# A nanobody against a bacterial helix-turn-helix protein

The target is a bacterial protein containing a cro/C1-type helix-turn-helix (HTH) domain. The site is a mostly helical surface with a small nonpolar patch flanked by charged side chains. All structures and binding outcomes here are computed predictions, and none comes from an experiment.

Target sequence: MHISYKPLWHTLLERDMRKEDLRLAAGMTTNMIANMSKEGKHISMDTLARICETLNCEITDVIELVPDEPTSAGGKEHERTETKNKGKRN

Starting nanobody: QVQLVESGGGLVQPGGSLRLSCAASGFAISDHIMSWVRQAPGEGFEWVSSILRNGKADDGDSAKGRFTTSRDDAKNTLYLQMSNLQPEDTGVYYCATLGPTDPYGGRLSWGQGTQVTVSS

Modelled complex:
Amino acid sequence: MHISYKPLWHTLLERDMRKEDLRLAAGMTTNMIANMSKEGKHISMDTLARICETLNCEITDVIELVPDEPTSAGGKEHERTETKNKGKRN
Amino acid sequence: QVQLVESGGGLVQPGGSLRLSCAASGFAISDHIMSWVRQAPGEGFEWVSSILRNGKADDGDSAKGRFTTSRDDAKNTLYLQMSNLQPEDTGVYYCATLGPTDPYGGRLSWGQGTQVTVSS
């Protein structure tokens, strides 16, 4: 399971609100906004609470839990090229 | 109507101090997160600081240790006390908040700004 910020982006769209408007209203850096689109980078619980307070919304309007992809989800071209394969794995 | 008016900017020498004010009308600033935002010429907007509904301030990296954000709920006015100003603090300073009601949707409300110029 991993965190997705897709609900937040939908909330902004519904309100005709740019990411920049949220960033400035909630007191965030450009790097914090950019990190919400990157794997393994997340906002603090305090920042999450501030977003909810700023937007007057619920946690479920900001984040959701998403299942990880099955085995080999990260097995795009670079995963394949990483392992030259000794013939036993897949 | 909702209005925000920044004031208190000016020309100061490096190391100097200024106090900015933001007079609000049409809504109570204590009901909102209020932010200070600045823009240097030719650059994007930088978040400076915010004051939460409970009165606690949260500072951006540029403000920590030098700027103090406060508000006077009776005067409906937000303040930014700036000290040890440097040339990189030069820019137009705005107070900002998301609209207080549905008429503003998700749009940021801000004033015309006040110019701060720090030069030696």

Residues are numbered sequentially along each chain, not by an antibody scheme. Substitutions are always in the binder.

At the start, the binder's framework residues Val37, Phe45 and Trp110 gather around target Leu24. In the binder's CDR loops, Leu98 and Leu108 cover target Ala25, Ile33 lies against target Glu53 and Thr54, and Asp58 forms a salt bridge with target Arg50. Each mutant is made from and compared with the current lead, initially this starting design.

## The CDR3 leucines and the CDR1 contact

What does Leu98Tyr + Leu108Tyr do?

Result: Predicted binding is far weaker. In the lead, these CDR3 leucines share target Ala25, with Leu98 also reaching target Met17 and Leu108 target Leu24. The mutant has no reliable pose, perhaps because two bulky phenol rings crowd this nonpolar patch.

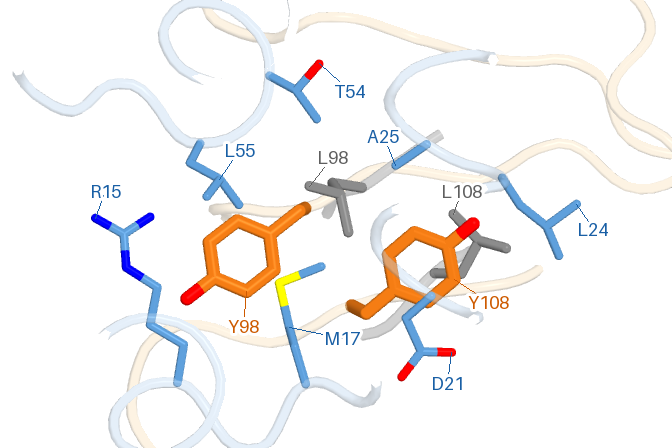
Leu98Tyr + Leu108Tyr near target Met17, Leu24 and Ala25, with old side chains gray, new ones orange and target residues blue. The close-ups each come from a single predicted structure, whose polar contacts are dashed; the text counts only contacts that most of the models share.

How does Leu52Glu + Arg53Lys + Leu108Arg fare?

Result: It ranks far worse. The model cannot place it with confidence. In the lead's CDR2, Leu52 has no steady contact and Arg53 hydrogen-bonds to the backbone of target Glu53. Putting a charge where Leu108 covers target Leu24 and Ala25 is a plausible cost, though it is not tested alone.

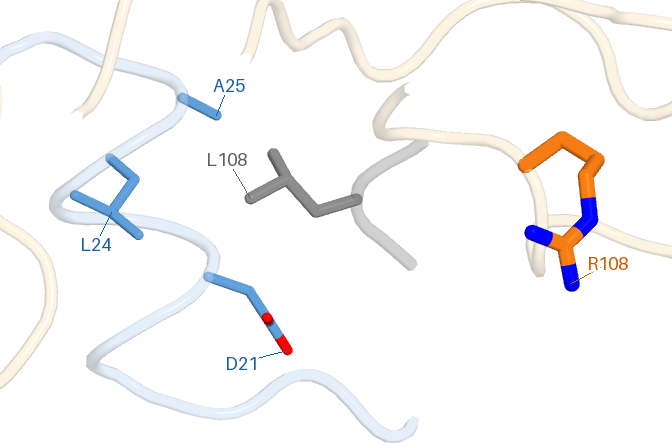
Leu108Arg near target Asp21, Leu24 and Ala25, overlaid on the earlier pose.

What follows from Ile33Ser + Ser35Tyr + Leu98Met?

Result: Predicted binding is greatly reduced. No dependable pose emerges. Serine removes most of the bulk that Ile33 sets against target Glu53 and Thr54, tyrosine needs more room where Ser35 grazes target Leu24 and Ala25, and methionine is more flexible than Leu98. Any of these could contribute.

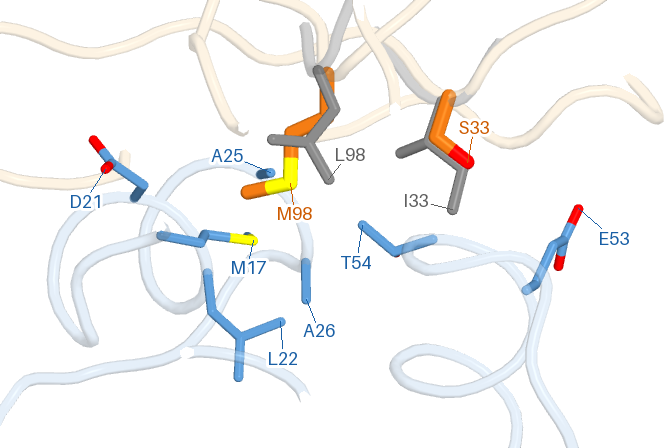
Ile33Ser and Leu98Met near target Met17, Ala25, Glu53 and Thr54, overlaid on the earlier pose.

What about Ile33Leu alone?

Result: Predicted binding is stronger, and this mutant becomes the current lead. Leucine only brushes target Ala25 and Thr54, but binder Tyr104 in CDR3 gains a backbone hydrogen bond to target Arg15 and packs against target Leu55 and Asn56. Moving the side chain's branch point may let the whole binder settle differently.

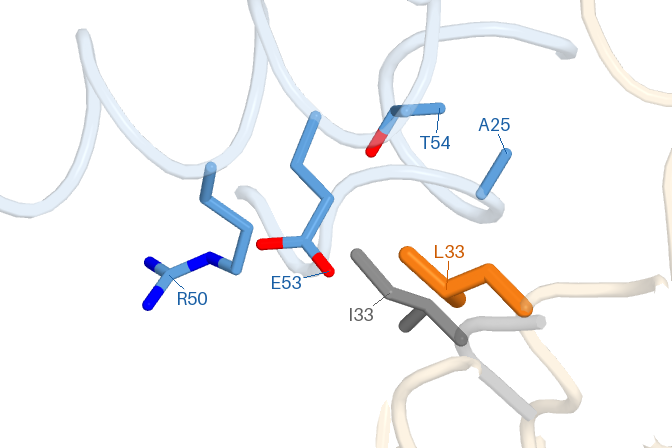
Ile33Leu among target Ala25, Arg50, Glu53 and Thr54.

## Charged contacts in CDR2 and CDR3

What is the effect of Ser50Met + Asp58Gln?

Result: The pair is expected to hurt badly. The binder's position becomes uncertain. Neutral glutamine cannot keep Asp58's salt bridge with target Arg50, and methionine may be too large where Ser50 skims target Ala25.

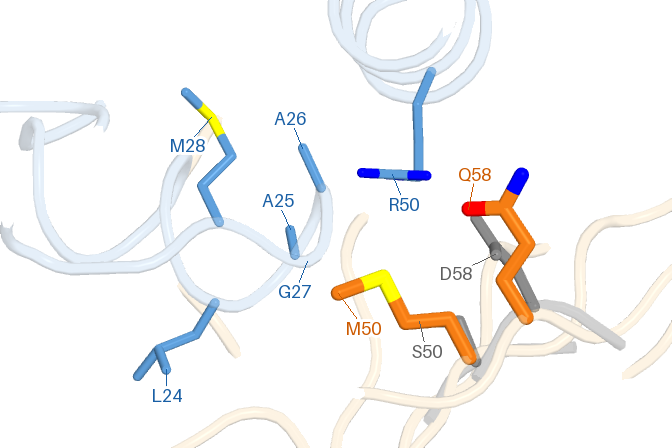
Ser50Met + Asp58Gln near target Ala25, Gly27 and Arg50, overlaid on the earlier pose.

How does Arg53Leu + Arg107Lys compare?

Result: This mutant is expected to be a weaker binder. The lead's Arg107 forms salt bridges with target Asp16 and Asp21 and hydrogen-bonds to the former's backbone. Lysine keeps the charge but makes no lasting contact, and binder Tyr104 leaves target Leu55 and Asn56. These losses apparently outweigh Leu53's closer contact with target Glu53.

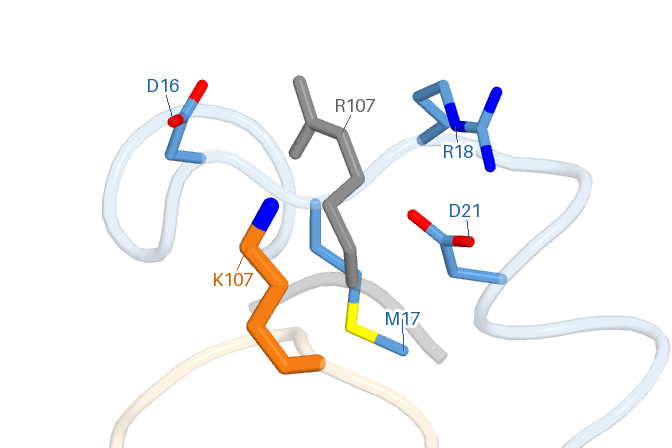
Arg107Lys beside target Asp16, Arg18 and Asp21.

What does Leu98Asp do on its own?

Result: Predicted binding is much weaker. Leucine's packing on target Met17 and Ala25 gives way to no credible pose. The likely reason is that a carboxylate here must shed water without gaining a charged partner.

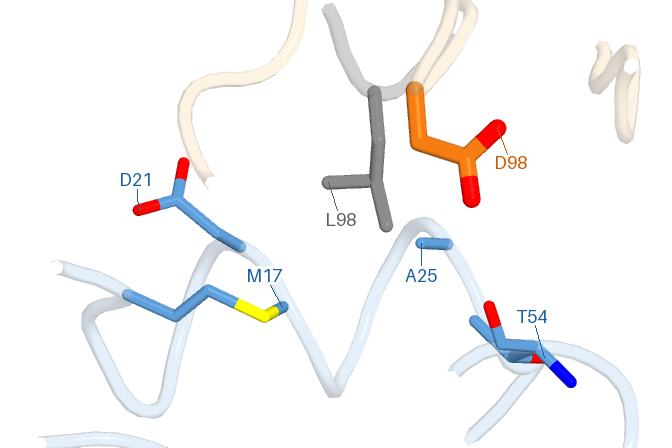
Leu98Asp near target Met17, Asp21, Ala25 and Thr54, overlaid on the earlier pose.

Where does Leu33Gly + Asp58Gly + Arg107Tyr land?

Result: It ranks far worse. The predicted complex is unreliable. The mutant gives up Leu33's light contact along with the charges that pair with target Arg50, Asp16 and Asp21, so no single cause can be picked out.

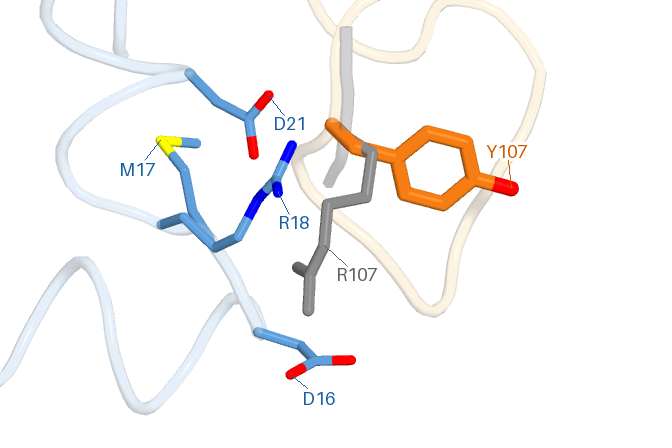
Arg107Tyr beside target Asp16, Arg18 and Asp21.

What happens with Ser35Asn + Leu98Val + Arg107Ala?

Result: Predicted binding is essentially unchanged, and the current lead stays. Alanine loses Arg107's salt bridges, while Asn35 hydrogen-bonds to the backbone of target Ala25 and Val98 trades target Met17 for Thr54. Binder Leu33 also gains packing on target Arg50 and Glu53. Gains and losses may roughly cancel.

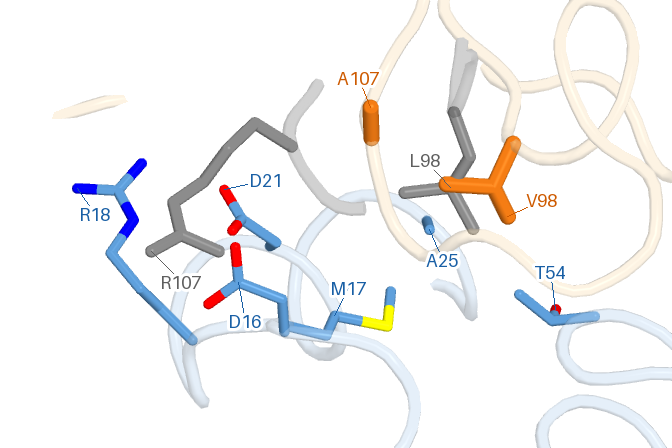
Leu98Val and Arg107Ala near target Asp16, Met17, Asp21, Ala25 and Thr54.

How does Leu52Tyr + Arg107Tyr fare?

Result: Predicted binding is sharply reduced. The model finds no convincing placement. One ring replaces the leucine now resting on target Glu53, and the other removes the positive charge facing target Asp16 and Asp21. Either could be responsible.

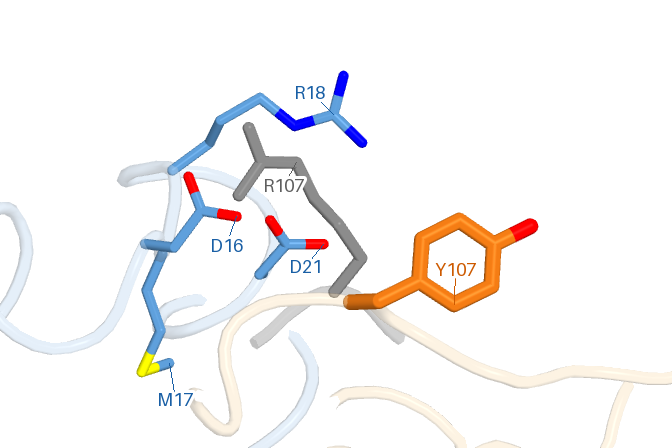
Arg107Tyr near target Asp16, Arg18 and Asp21, overlaid on the earlier pose.

And Arg107Leu by itself?

Result: It is expected to be a much weaker binder. Leucine makes no steady contact, binder Leu108 loses its backbone hydrogen bond to target Asp21, and binder Tyr104's packing disappears. New CDR1 and CDR2 contacts do not compensate. Arginine evidently suits this acidic spot, although the alanine mutant suggests that other substitutions can offset its loss.

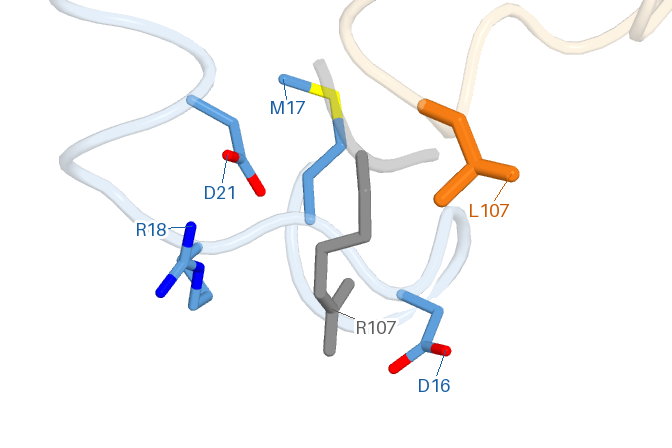
Arg107Leu beside target Asp16, Arg18 and Asp21.

## The CDR3 tip and the face near target Glu53

What comes of Leu33Asp + Tyr104Phe?

Result: Predicted binding is far weaker. No pose can be trusted. Phenylalanine removes only the hydroxyl from the ring lying on target Leu55 and Asn56. Aspartate replaces a nonpolar side chain with a negative charge near target Glu53, which seems the likelier problem, though neither is isolated.

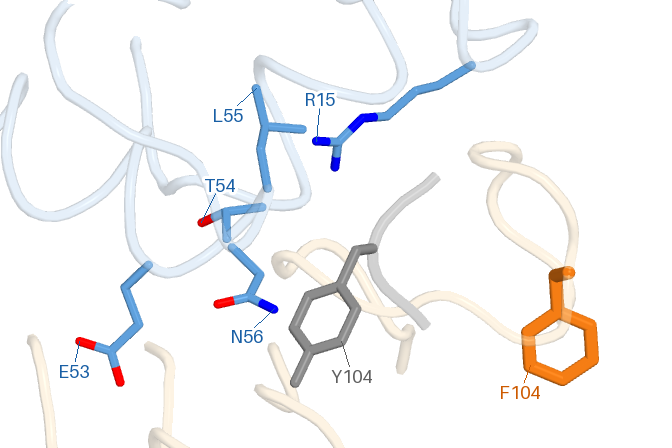
Tyr104Phe near target Arg15, Leu55 and Asn56, overlaid on the earlier pose.

What does Leu33Trp + Asp58Asn + Tyr104Leu do?

Result: This mutant ranks much worse. Trp33 packs on target Glu53 and Thr54, but Asn58 only grazes target Arg50, without a salt bridge. Leu104 keeps just a faint touch on target Arg15, losing tyrosine's backbone hydrogen bond and packing. The added bulk apparently cannot repay those losses.

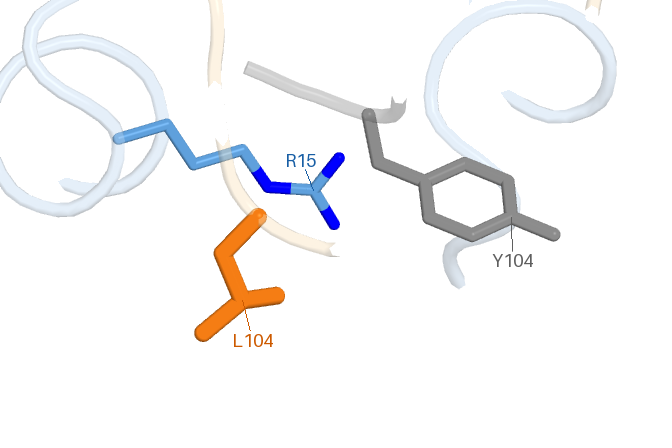
Tyr104Leu beside target Arg15, with the old binder overlaid on the new pose.

How does Leu52Met + Gly106Ala compare?

Result: Predicted binding is improved, making this the current lead. Met52 extends leucine's contact with target Glu53 to target Ala49 and Arg50. In CDR3, Ala106 packs on target Met17, replacing glycine's backbone hydrogen bond with target Arg15. Binder Leu33 and Ser35 gain contacts, while Tyr104 loses its packing and Arg107 a hydrogen bond. Broader nonpolar packing may explain the gain, but the credit belongs to the pair.

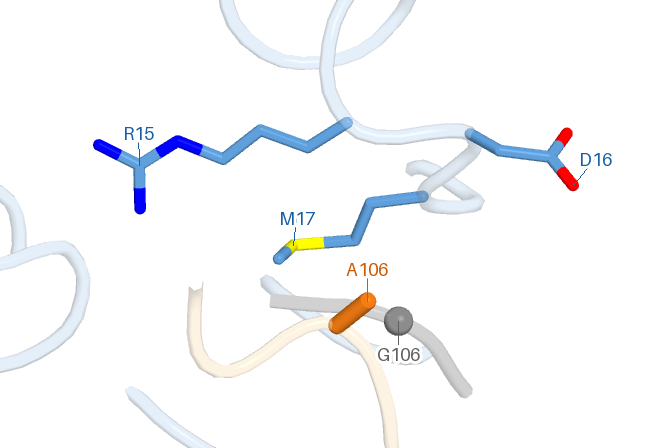
Gly106Ala beside target Arg15, Asp16 and Met17.

## CDR2 along target Asp46, Arg50 and Glu53

What is the effect of Ala28Ser + Lys56Arg?

Result: Predicted binding is about the same, so neither substitution is carried forward. Binder position 28 in CDR1 has no steady contact either way. Arginine keeps Lys56's salt bridge with target Asp46, suggesting that either positive side chain serves.

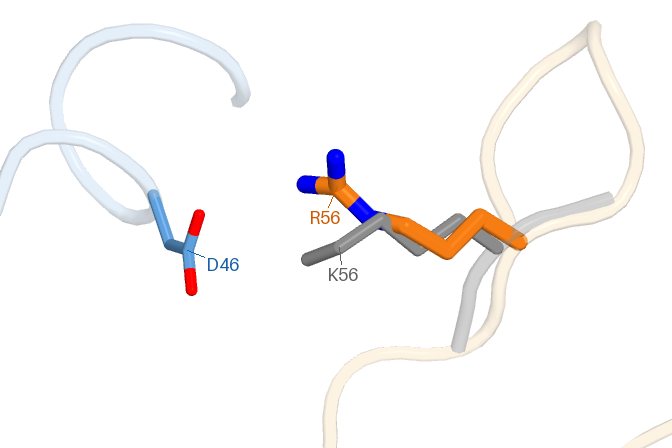
Lys56Arg beside target Asp46.

What about Arg53Met + Leu98Phe + Tyr104Asp?

Result: The combination is expected to hurt. Met53 keeps the backbone hydrogen bond and packing with target Glu53 but loses the salt bridge that Arg53 makes in this lead. Phe98 adds target Asp21 and Leu22 to leucine's contacts, and Asp104, like tyrosine, hardly reaches target Arg15. The contacts leave the cause unclear.

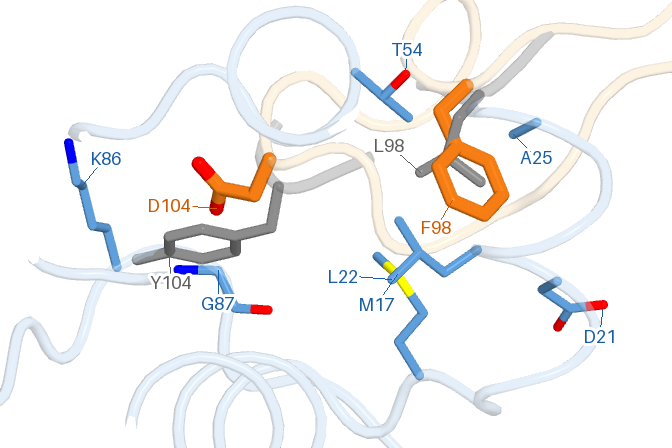
Leu98Phe and Tyr104Asp, with target Met17, Asp21, Leu22, Ala25 and Thr54.

What does Asp58Tyr do alone?

Result: Predicted binding is weaker. Tyrosine removes a like-charge approach to target Asp46, hydrogen-bonds to it and still packs on target Arg50. However, the salt bridge with target Arg50 goes, as does binder Lys56's bridge to target Asp46. Those charge pairs appear to be worth more than the new contacts.

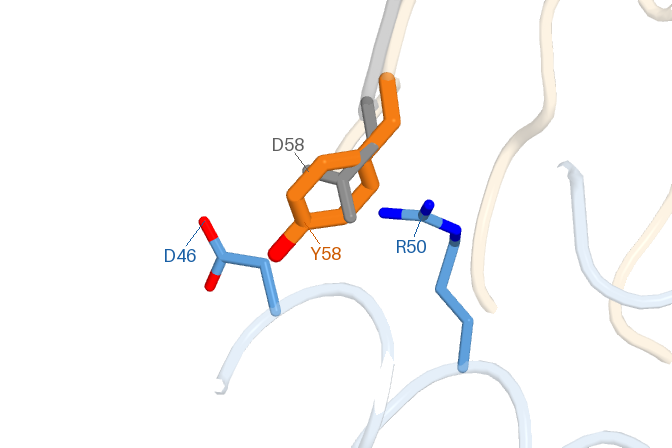
Asp58Tyr beside target Asp46 and Arg50.

How does Arg53Lys + Lys56Arg + Tyr104Asn fare?

Result: It ranks better and becomes the current lead. Lys53 keeps the backbone hydrogen bond and packing with target Glu53, without the salt bridge. Arg56 still pairs with target Asp46, and Asn104 gives up a marginal touch on target Arg15. Binder Arg107 regains its hydrogen bond and salt bridge with target Asp16, which may explain the gain, though no one substitution can be credited.

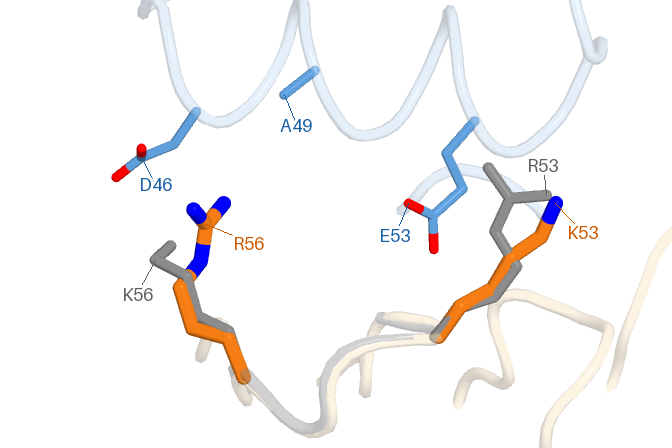
Arg53Lys and Lys56Arg near target Asp46, Ala49 and Glu53.

What follows from Leu33Tyr + Arg56Lys + Asp58Tyr?

Result: Predicted binding is greatly reduced. Tyr33 only brushes target Glu53 and Thr54, where leucine packs on target Arg50 and Glu53. The salt bridges from binder positions 56 and 58 vanish, and binder Lys53 loses its hold on target Glu53. Asp58Tyr is unfavorable alone and probably contributes here.

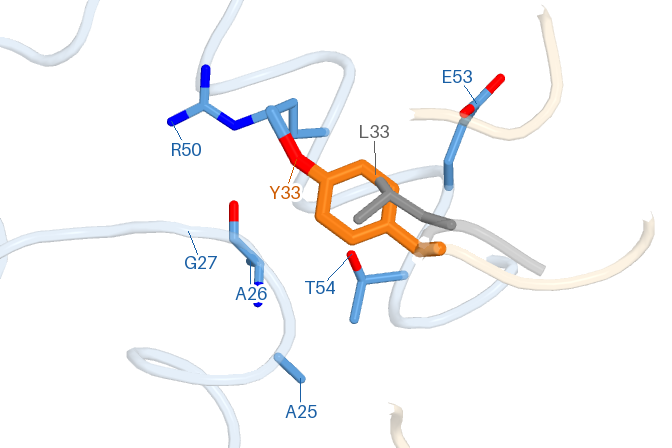
Leu33Tyr near target Ala25, Arg50, Glu53 and Thr54.

## The whole interface

The best design carries Ile33Leu + Leu52Met + Arg53Lys + Lys56Arg + Tyr104Asn + Gly106Ala. It ranks far better than the start, and its interface is predicted with confidence.

Final sequence: QVQLVESGGGLVQPGGSLRLSCAASGFAISDHLMSWVRQAPGEGFEWVSSIMKNGRADDGDSAKGRFTTSRDDAKNTLYLQMSNLQPEDTGVYYCATLGPTDPNGARLSWGQGTQVTVSS

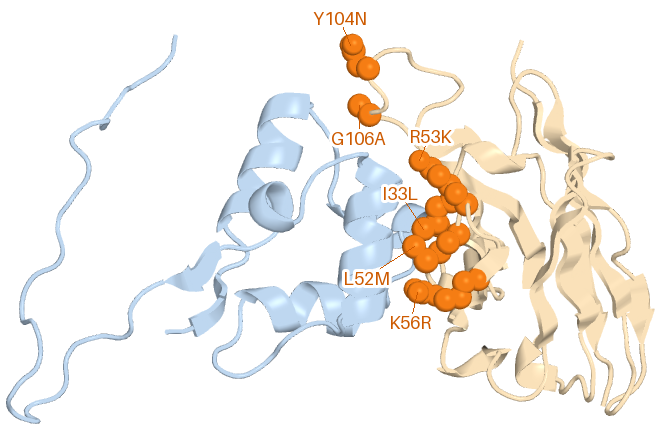
The final complex, with the target pale blue, the binder pale orange and side chains that differ from the start as orange spheres.

The predictions favor a nonpolar center. Binder Val37, Phe45, Leu108 and Trp110 surround target Leu24, Trp47 covers target Gly27 and Met28, and Leu98 spans target Met17, Ala25 and Thr54. Moderate aliphatic side chains suit binder positions 98 and 108. Aspartate at 98 is strongly disfavored, and aromatic replacements appear only in mutants that rank worse.

Against target Arg50 and Glu53, the predictions favor leucine at binder position 33 and, as part of a pair, methionine at 52. Tiny, acidic or aromatic residues at 33 all occur in much poorer combinations. Binder position 35 accommodates a small polar side chain that hydrogen-bonds to the backbone of target Ala25.

At the rim, the predictions favor matched charges: binder Asp58 for target Arg50, arginine or lysine at binder position 56 for target Asp46, and binder Arg107 for target Asp16. They argue against trading these pairs for neutral bulk, even when the larger side chain adds contacts.